# Shaping a minibinder against a Mut7-C RNAse domain

Target, a Mut7-C RNAse domain-containing protein from unclassified candidate division Zixibacteria: MKFICDDNLGKLAKYLRVLGYDTLFKSEIEDSELLRIALSDTRIILSRDSKLKTLKSADKIVLIRFYDPVEQLQQVFRELELKPQKNKSFTRCLDCNTELVEISKERCKQRIPPYVFKTQERFLHCGSCDKIFWAGTHVERLFEKLKRFIPD

Starting binder, a 70-residue minibinder: MDELDDLIMAGFGLMSEGMSKEEVEEILRAEFEEWLSENEDELDEEQLEEARREFRSALRFILFILKMFK

Structure prediction before any mutation:
């Protein structure tokens, strides 16, 4: 299931991408262009603009009724009966919607802090924005940092 | 904002390791407080408040997803 969000829903789009959903975000887009993209690419429109509901494609539109991004996400899941899957999380770039590709630790050595290189084993790369992400296996390291601040 | 995106990535990493909601929240709050301490002399009041607001939003998202993935 794919989505397109209009200009008031940027944070919702980011959260959907974190959960692995292909989600476009278009600021300052005209309604006719929004509909054209959604139809050609088989996307559900997420919008706060109630005027879109008067169009023949109204069943492909979710009218978002909340301002808070978490409540918006809850609405989308409820109305579309979505069940997000853990194994789909962290598969898309938050910024550009590109699918992330696993990259070897050695190939990104020069681009990440030395501490991260030493402590992390799994790295993800966005081919569009060239960012490197690390999916944390460093829980042990963070836990050891917190232990130092616990009283005896 | 890149720091907040890193925090979201850290939160999901902690979830994949099977940490509880309470443990994830505690760790993320500690990381954010450390970040604030390192940057509070370089940021004005408005920037600090915006950073707190963004952290609260990111934390709420992470905790919501943790509840869904139980």
């Amino acid at each position: 299931m794919k989505f397109i969000c209009d200009d008031n829903l940027g944070k919702l789009a980011k959260y959907l991408r974190v959960l692995g959903y292909d989600t476009l975000f278009k600021s300052e887009i005209e309604d006719s262009e929004l509909l054209r993209i959604a139809l050609s690419d088989t996307r559900i429109i997420l919008s706060r603009d109630s005027k879109l509901k008067t169009l023949k494609s109204a069943d492909k539109i979710v009218l978002i009724r909340f301002y808070d991004p978490v409540e918006q996400l809850q609405q989308v899941f409820r109305e579309l009966e979505l069940k997000p899957q853990k194994n789909k999380s962290f598969t898309r770039c938050l910024d550009c919607n590109t699918e992330l590709v696993e990259i070897s630790k050695e190939r990104c050595k020069q681009r990440i802090p030395p501490y991260v290189f030493k402590t992390q084993e799994r790295f993800l790369h966005c081919g569009s924005c060239d960012k490197i992400f690390w999916a944390g296996t460093h829980v042990e390291r963070l836990f050891e940092k917190l232990k130092r601040f616990i009283p005896d | 904002m890149d720091e907040l995106d890193d925090l979201i990535m850290a939160g999901f990493g902690l979830m994949s390791e099977g940490m509880s909601k309470e443990e994830v929240e505690e760790i993320l709050r500690a990381e954010f407080e450390e970040w604030l301490s390192e940057n509070e002399d370089e940021l004005d009041e408005e920037q600090l408040e915006e950073a707190r607001r963004e952290f609260r939003s990111a934390l709420r998202f992470i905790l919501f997803i943790l509840k869904m993935f139980k």

The site spans target helices around Y15, L73 and F143, strand residues K131, F133 and W134, and loops around P84 and F90. All structures and binding outcomes here come from computation, not measurement. Each variant is compared with its parent, the best design so far.

## Helix 1 and the tail of helix 3

Q: The starting binder has no reliable pose, so its M9 has no known partners. What does M9Q do?

A: The prediction is essentially unchanged, and the parent stays. The pose remains uncertain, so no contacts can be interpreted.

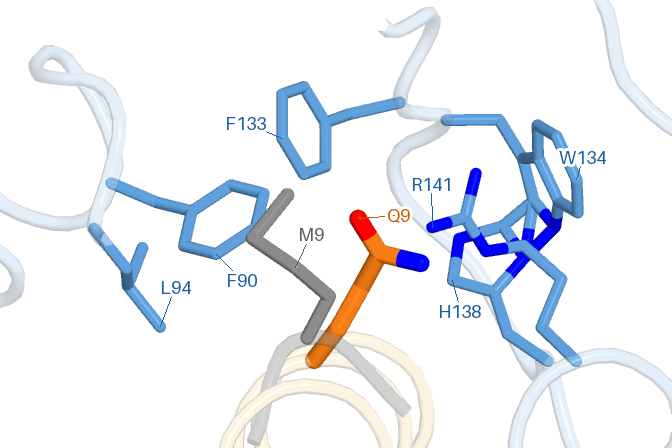
M9Q near target F90, F133, W134 and H138, with the old side chain gray, the new one orange and target residues blue. Dashes in these pictures mark polar contacts in a single prediction; the text follows the consensus of the predictions, so the two can differ.

Q: Binder I8, in helix 1, also has no defined contacts. How does I8L fare?

A: It comes out ahead in the prediction and becomes the parent. L8 rests against target F90. Leucine favors helices more than isoleucine does, and its shape may also fit better.

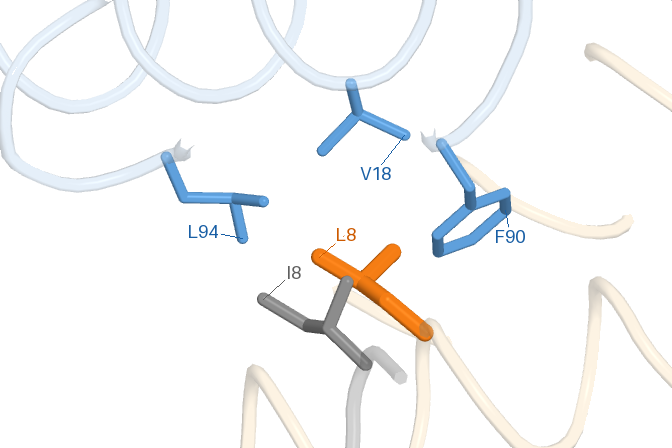
I8L with target V18, F90 and L94.

Q: Binder L66, in helix 3, makes no lasting contact with the target. What happens with L66H?

A: This variant comes out ahead in the prediction and is carried forward. H66 also stays clear of the target, but binder D5, M9 and F12 now meet target L94, F133 and L19, respectively. The effect seems indirect, and the contacts do not reveal its cause.

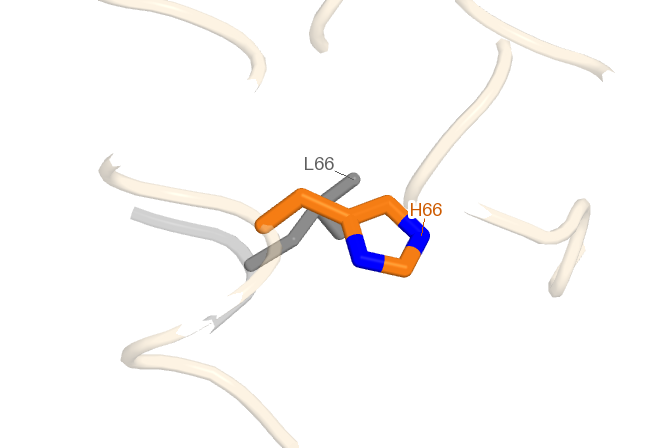
L66H, with no target residue near enough to draw.

## Beside the target's P84 loop

Q: Binder F69, at the end of helix 3, lies against target P84, Q85 and K86. What follows from F69W?

A: The prediction puts it far ahead, making it the new parent. W69 hydrogen-bonds to the backbone of target P84 and packs against K86 and S89. Elsewhere, binder D2 gains a salt bridge to target K131, and binder S57 a backbone hydrogen bond with target Y15. Tryptophan's broader ring and its NH donor probably help anchor this end.

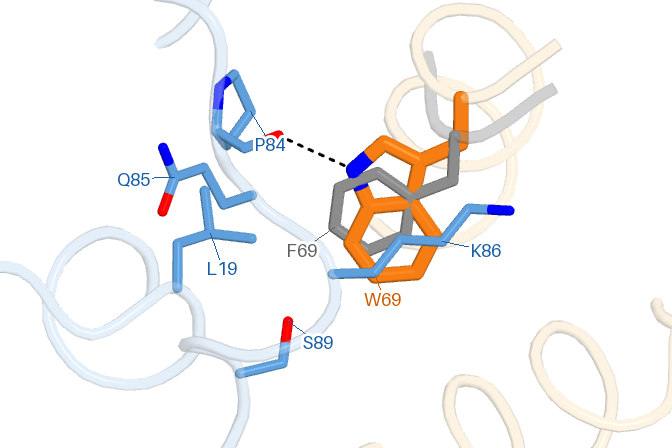
F69W with target P84, Q85, K86 and S89.

Q: Next door, binder M68 touches target P84. How does M68Y compare?

A: It comes out behind in the prediction and is dropped. Y68 reaches target K83 as well as P84, but binder F12 loses target L19, binder F64 loses target F77, and the salt bridge to K131 opens. The rigid ring may nudge the binder out of place.

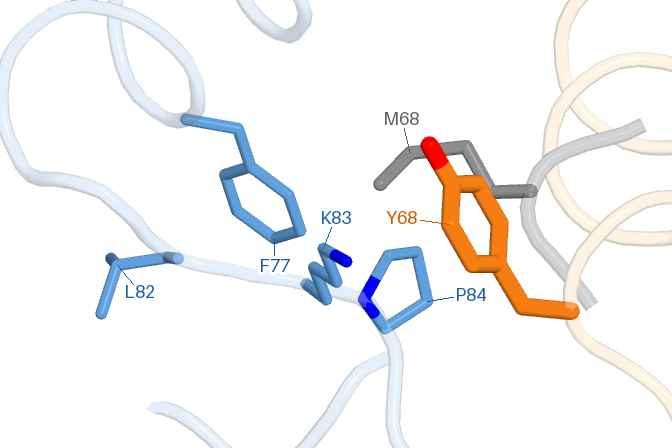
M68Y with target F77, L82, K83 and P84.

## Around the target's F90, F149 and P84

Q: Binder L8 now only grazes target K14, Y15, V18, F90 and L94. What is the effect of L8Y?

A: The variant falls far behind in the prediction, so leucine stays. Y8 presses on target Y15, F90 and L94, while binder A58 and W69 lose their hydrogen bonds to target Y15 and P84. The ring probably needs more room than this spot offers.

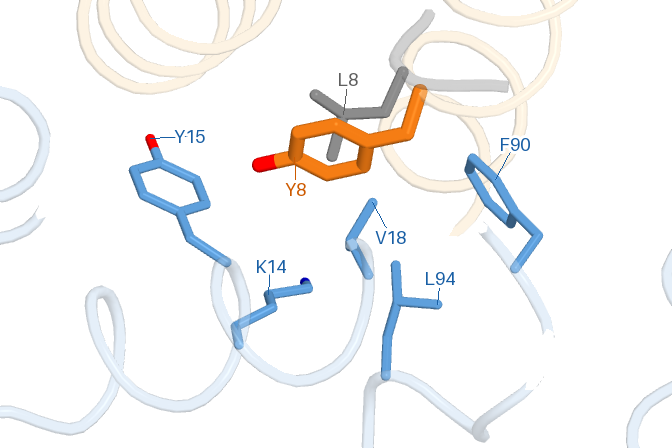
L8Y with target K14, Y15, V18, F90 and L94.

Q: Binder E3 in helix 1 has no steady partner, and A30 in helix 2 touches target F149. Where does E3S/A30G land?

A: It is about level with the parent in the prediction and is not kept. Neither new residue holds a target contact. Salt bridges to target K131 and K145 disappear, as does binder S57's backbone bond with target Y15, suggesting that these are dispensable here.

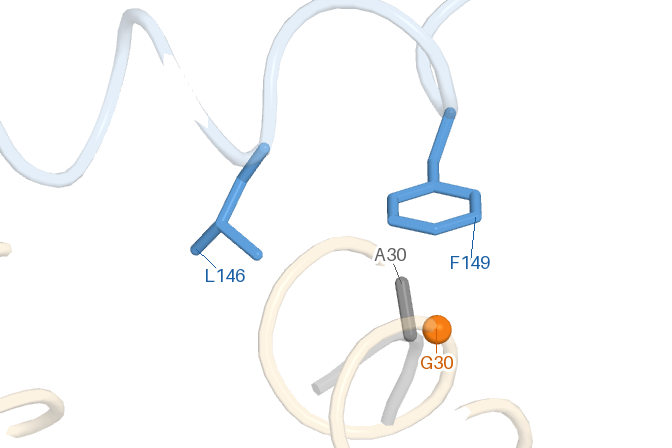
A30G with target L146 and F149.

Q: Binder M68 still rests on target P84. What about M68K?

A: The prediction barely moves, and methionine stays. K68 still packs on P84, probably because lysine's flexible chain can mimic methionine's. Binder E17 gains contact with target T137, while binder W69 loses its hydrogen bond without an evident net cost.

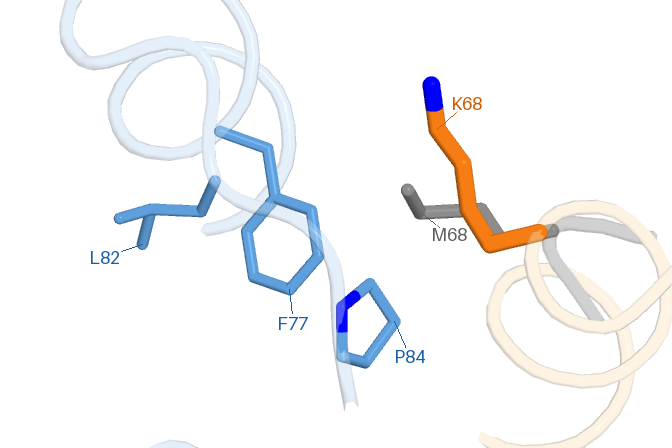
M68K with target F77, L82 and P84.

Q: Binder L8 sits lightly among target K14, Y15, V18, F90 and L94. How does L8F do?

A: It comes out far behind in the prediction and is discarded. F8 packs against Y15, V18, F90 and L94, but salt bridges from binder D5 to target K14 and binder E54 to target K11 break. This points to ring bulk, more than tyrosine's hydroxyl, as the difficulty.

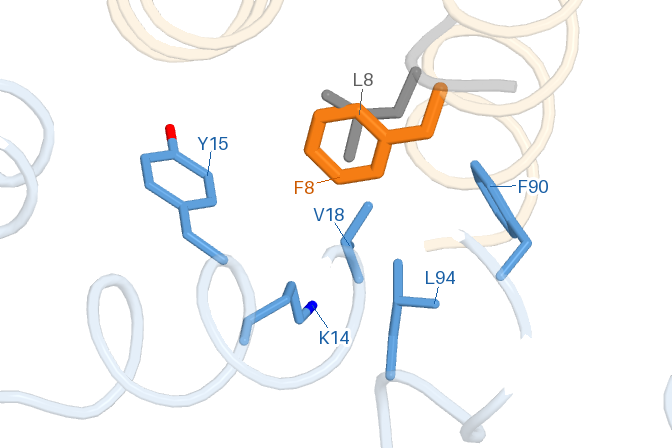
L8F with target K14, Y15, V18, F90 and L94.

Q: And if L8G removes the side chain that brushes those same target residues?

A: This too lands far behind in the prediction, leaving the parent in place. G8 has no steady contact, the pose shifts, and binder M9 moves onto target K14, Y15 and V18. Leucine may act as a spacer, and glycine may also weaken the helix.

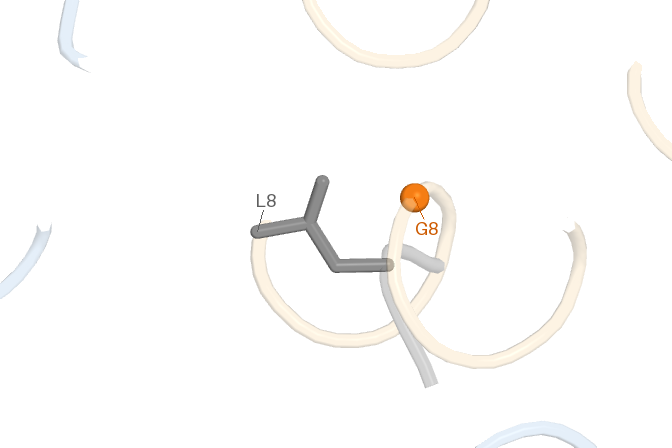
L8G, with the old binder overlaid on the new pose and no target residue near enough to draw.

Q: Binder W69 hydrogen-bonds to target P84 and lies against K86 and S89. What does W69L bring?

A: The prediction places it behind, and tryptophan is retained. L69 touches target P84 and K86 but gives up S89 and the hydrogen bond. Like phenylalanine, it is smaller and lacks a side-chain donor, and either could explain the result.

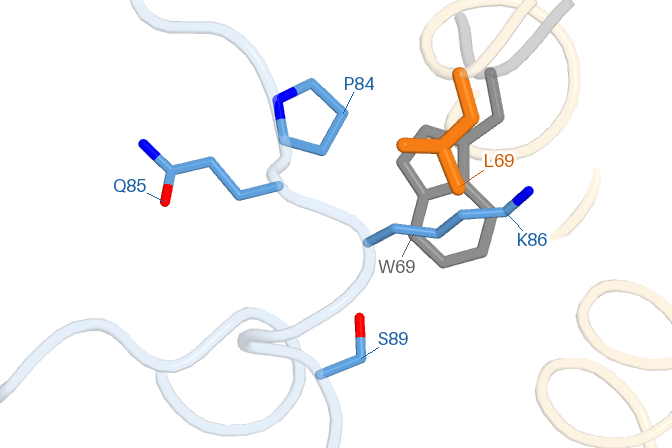
W69L with target P84, Q85, K86 and S89.

## Near the target's V139 and Q74

Q: Binder L14, in helix 1, skims target T137 and V139. How does L14I compare?

A: It comes out behind in the prediction and is set aside. I14 packs on target L142 instead. Branching close to the backbone may suit this helical position less well, though the contacts alone do not explain the loss.

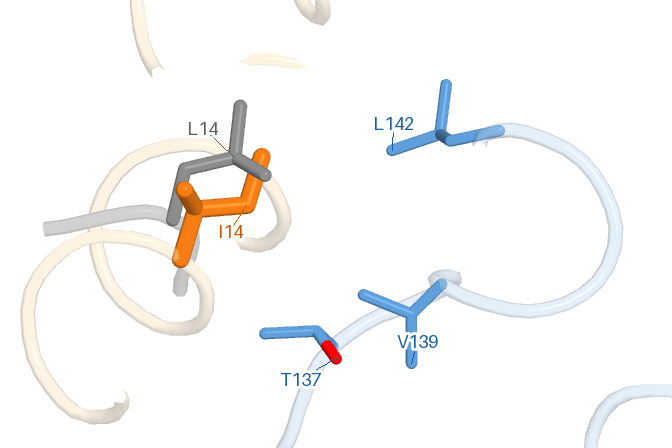
L14I with target T137, V139 and L142.

Q: Binder F64, in helix 3, covers target L73, Q74 and F77. What comes of F64I?

A: The two designs are roughly even in the prediction, so the parent stands. I64 keeps only Q74, while binder E17 picks up target T137. An aromatic ring seems optional here.

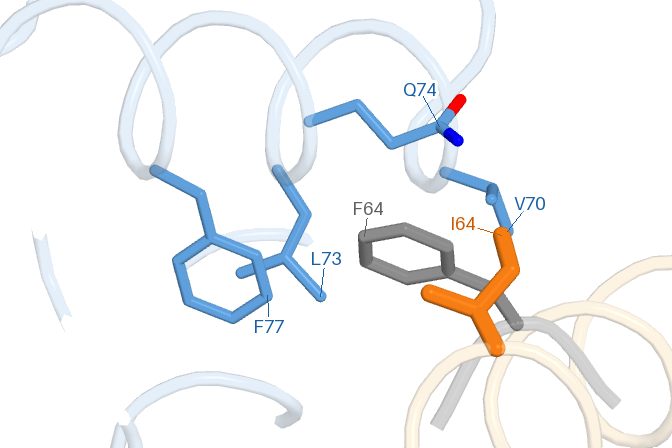
F64I with target V70, L73, Q74 and F77.

## Around the target's Y15 and C-terminal end

Q: Binder M9 packs on target F90 and F133, and S57 in helix 3 hydrogen-bonds with target Y15. How does M9Q/S57L fare?

A: The prediction shows no real difference, and neither change is kept. Q9 touches target F90 and H138 and hydrogen-bonds to the W134 backbone. L57 packs against target K11, Y15 and P69, while binder A58 loses its bond to Y15. Gains and losses may cancel.

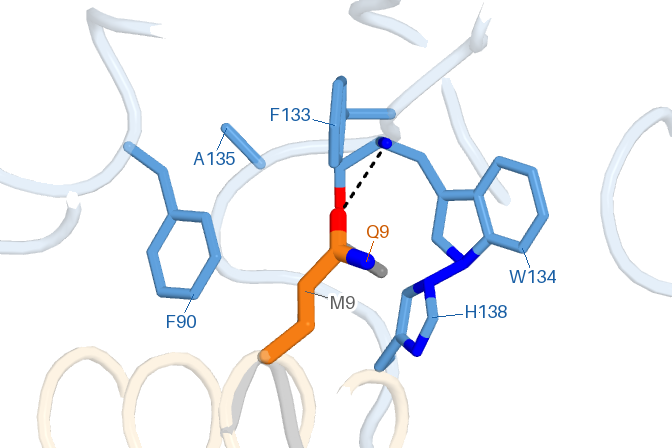
M9Q with target F90, F133, W134, A135 and H138.

Q: Binder E31, in helix 2, touches target L142 and forms a salt bridge with K145, while S57 bonds to target Y15. What does E31L/S57L do?

A: The pair comes out ahead in the prediction and becomes the parent. L31 packs on target L146, and L57 on K11, Y15 and P69. Nonpolar packing may outweigh the lost polar bonds and a new close approach between binder E17 and the like-charged target E140. Neither change is tested alone, so the credit belongs to the pair.

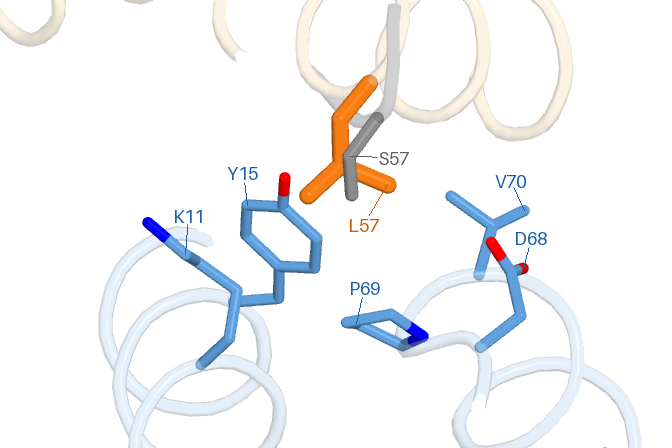
S57L with target K11, Y15, D68, P69 and V70.

Q: Binder E3 still has no steady partner. What does E3S do alone?

A: It ties with the parent in the prediction and is not adopted. S3 makes no lasting contact either, which likely explains the indifference.

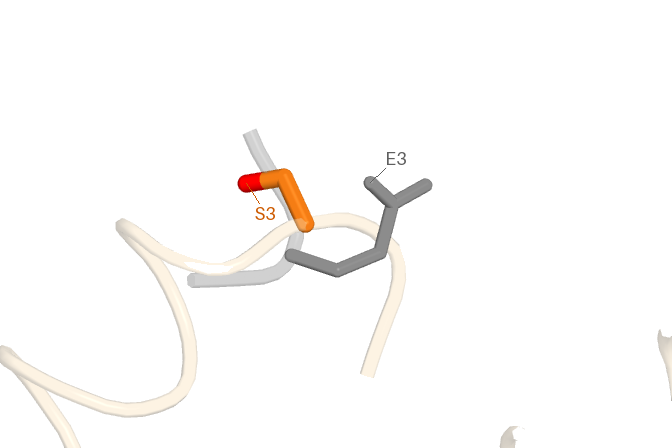
E3S, with no target residue near enough to draw.

Q: Binder E26, in helix 2, leans on target I150. What is the result of E26Q?

A: The prediction stays about the same, so glutamate remains. Q26 lets go of I150, while binder A30 meets target L146. The charge here appears to matter little.

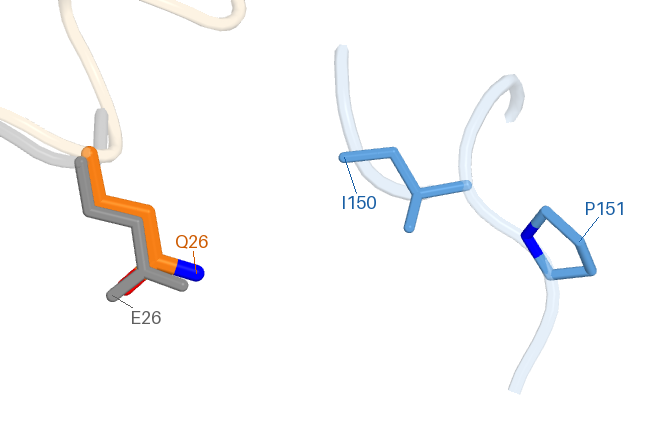
E26Q with target I150 and P151.

## The whole interface

The best design carries I8L/E31L/S57L/L66H/F69W. It comes out far ahead of the start in the prediction, with a confidently modelled interface.

Final binder: MDELDDLLMAGFGLMSEGMSKEEVEEILRALFEEWLSENEDELDEEQLEEARREFRLALRFILFIHKMWK

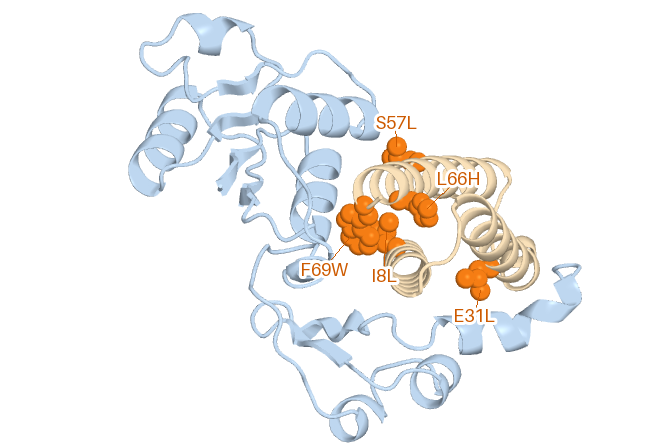
The final complex, with the target pale blue, the binder pale orange and side chains that differ from the start as orange spheres.

The predictions favor a largely nonpolar interface. Binder F12 and F61 cover target V18 and L19, M9 meets target F90, F133 and W134, and I27 lies on target F143 and I150. Salt bridges link binder D2, D5, E54 and R60 to target K131, K14, K11 and D68, respectively. Of these binder positions, only 9 is varied.

The clearest predicted preferences are leucine at binder position 8 and tryptophan at 69. W69 packs on target P84 and K86 in the final model without its earlier hydrogen bond, so its size may matter as well as its donor. The predictions also favor leucine at 14, histidine at 66, leucines at 31 and 57 together, and a flexible chain at 68. Positions 3, 26 and 64 tolerate the changes tried.

They disfavor aromatic rings or glycine at 8, isoleucine at 8 or 14, tyrosine at 68 and smaller side chains at 69. Extra local packing is no predicted advantage when it appears to unsettle the rest of the interface.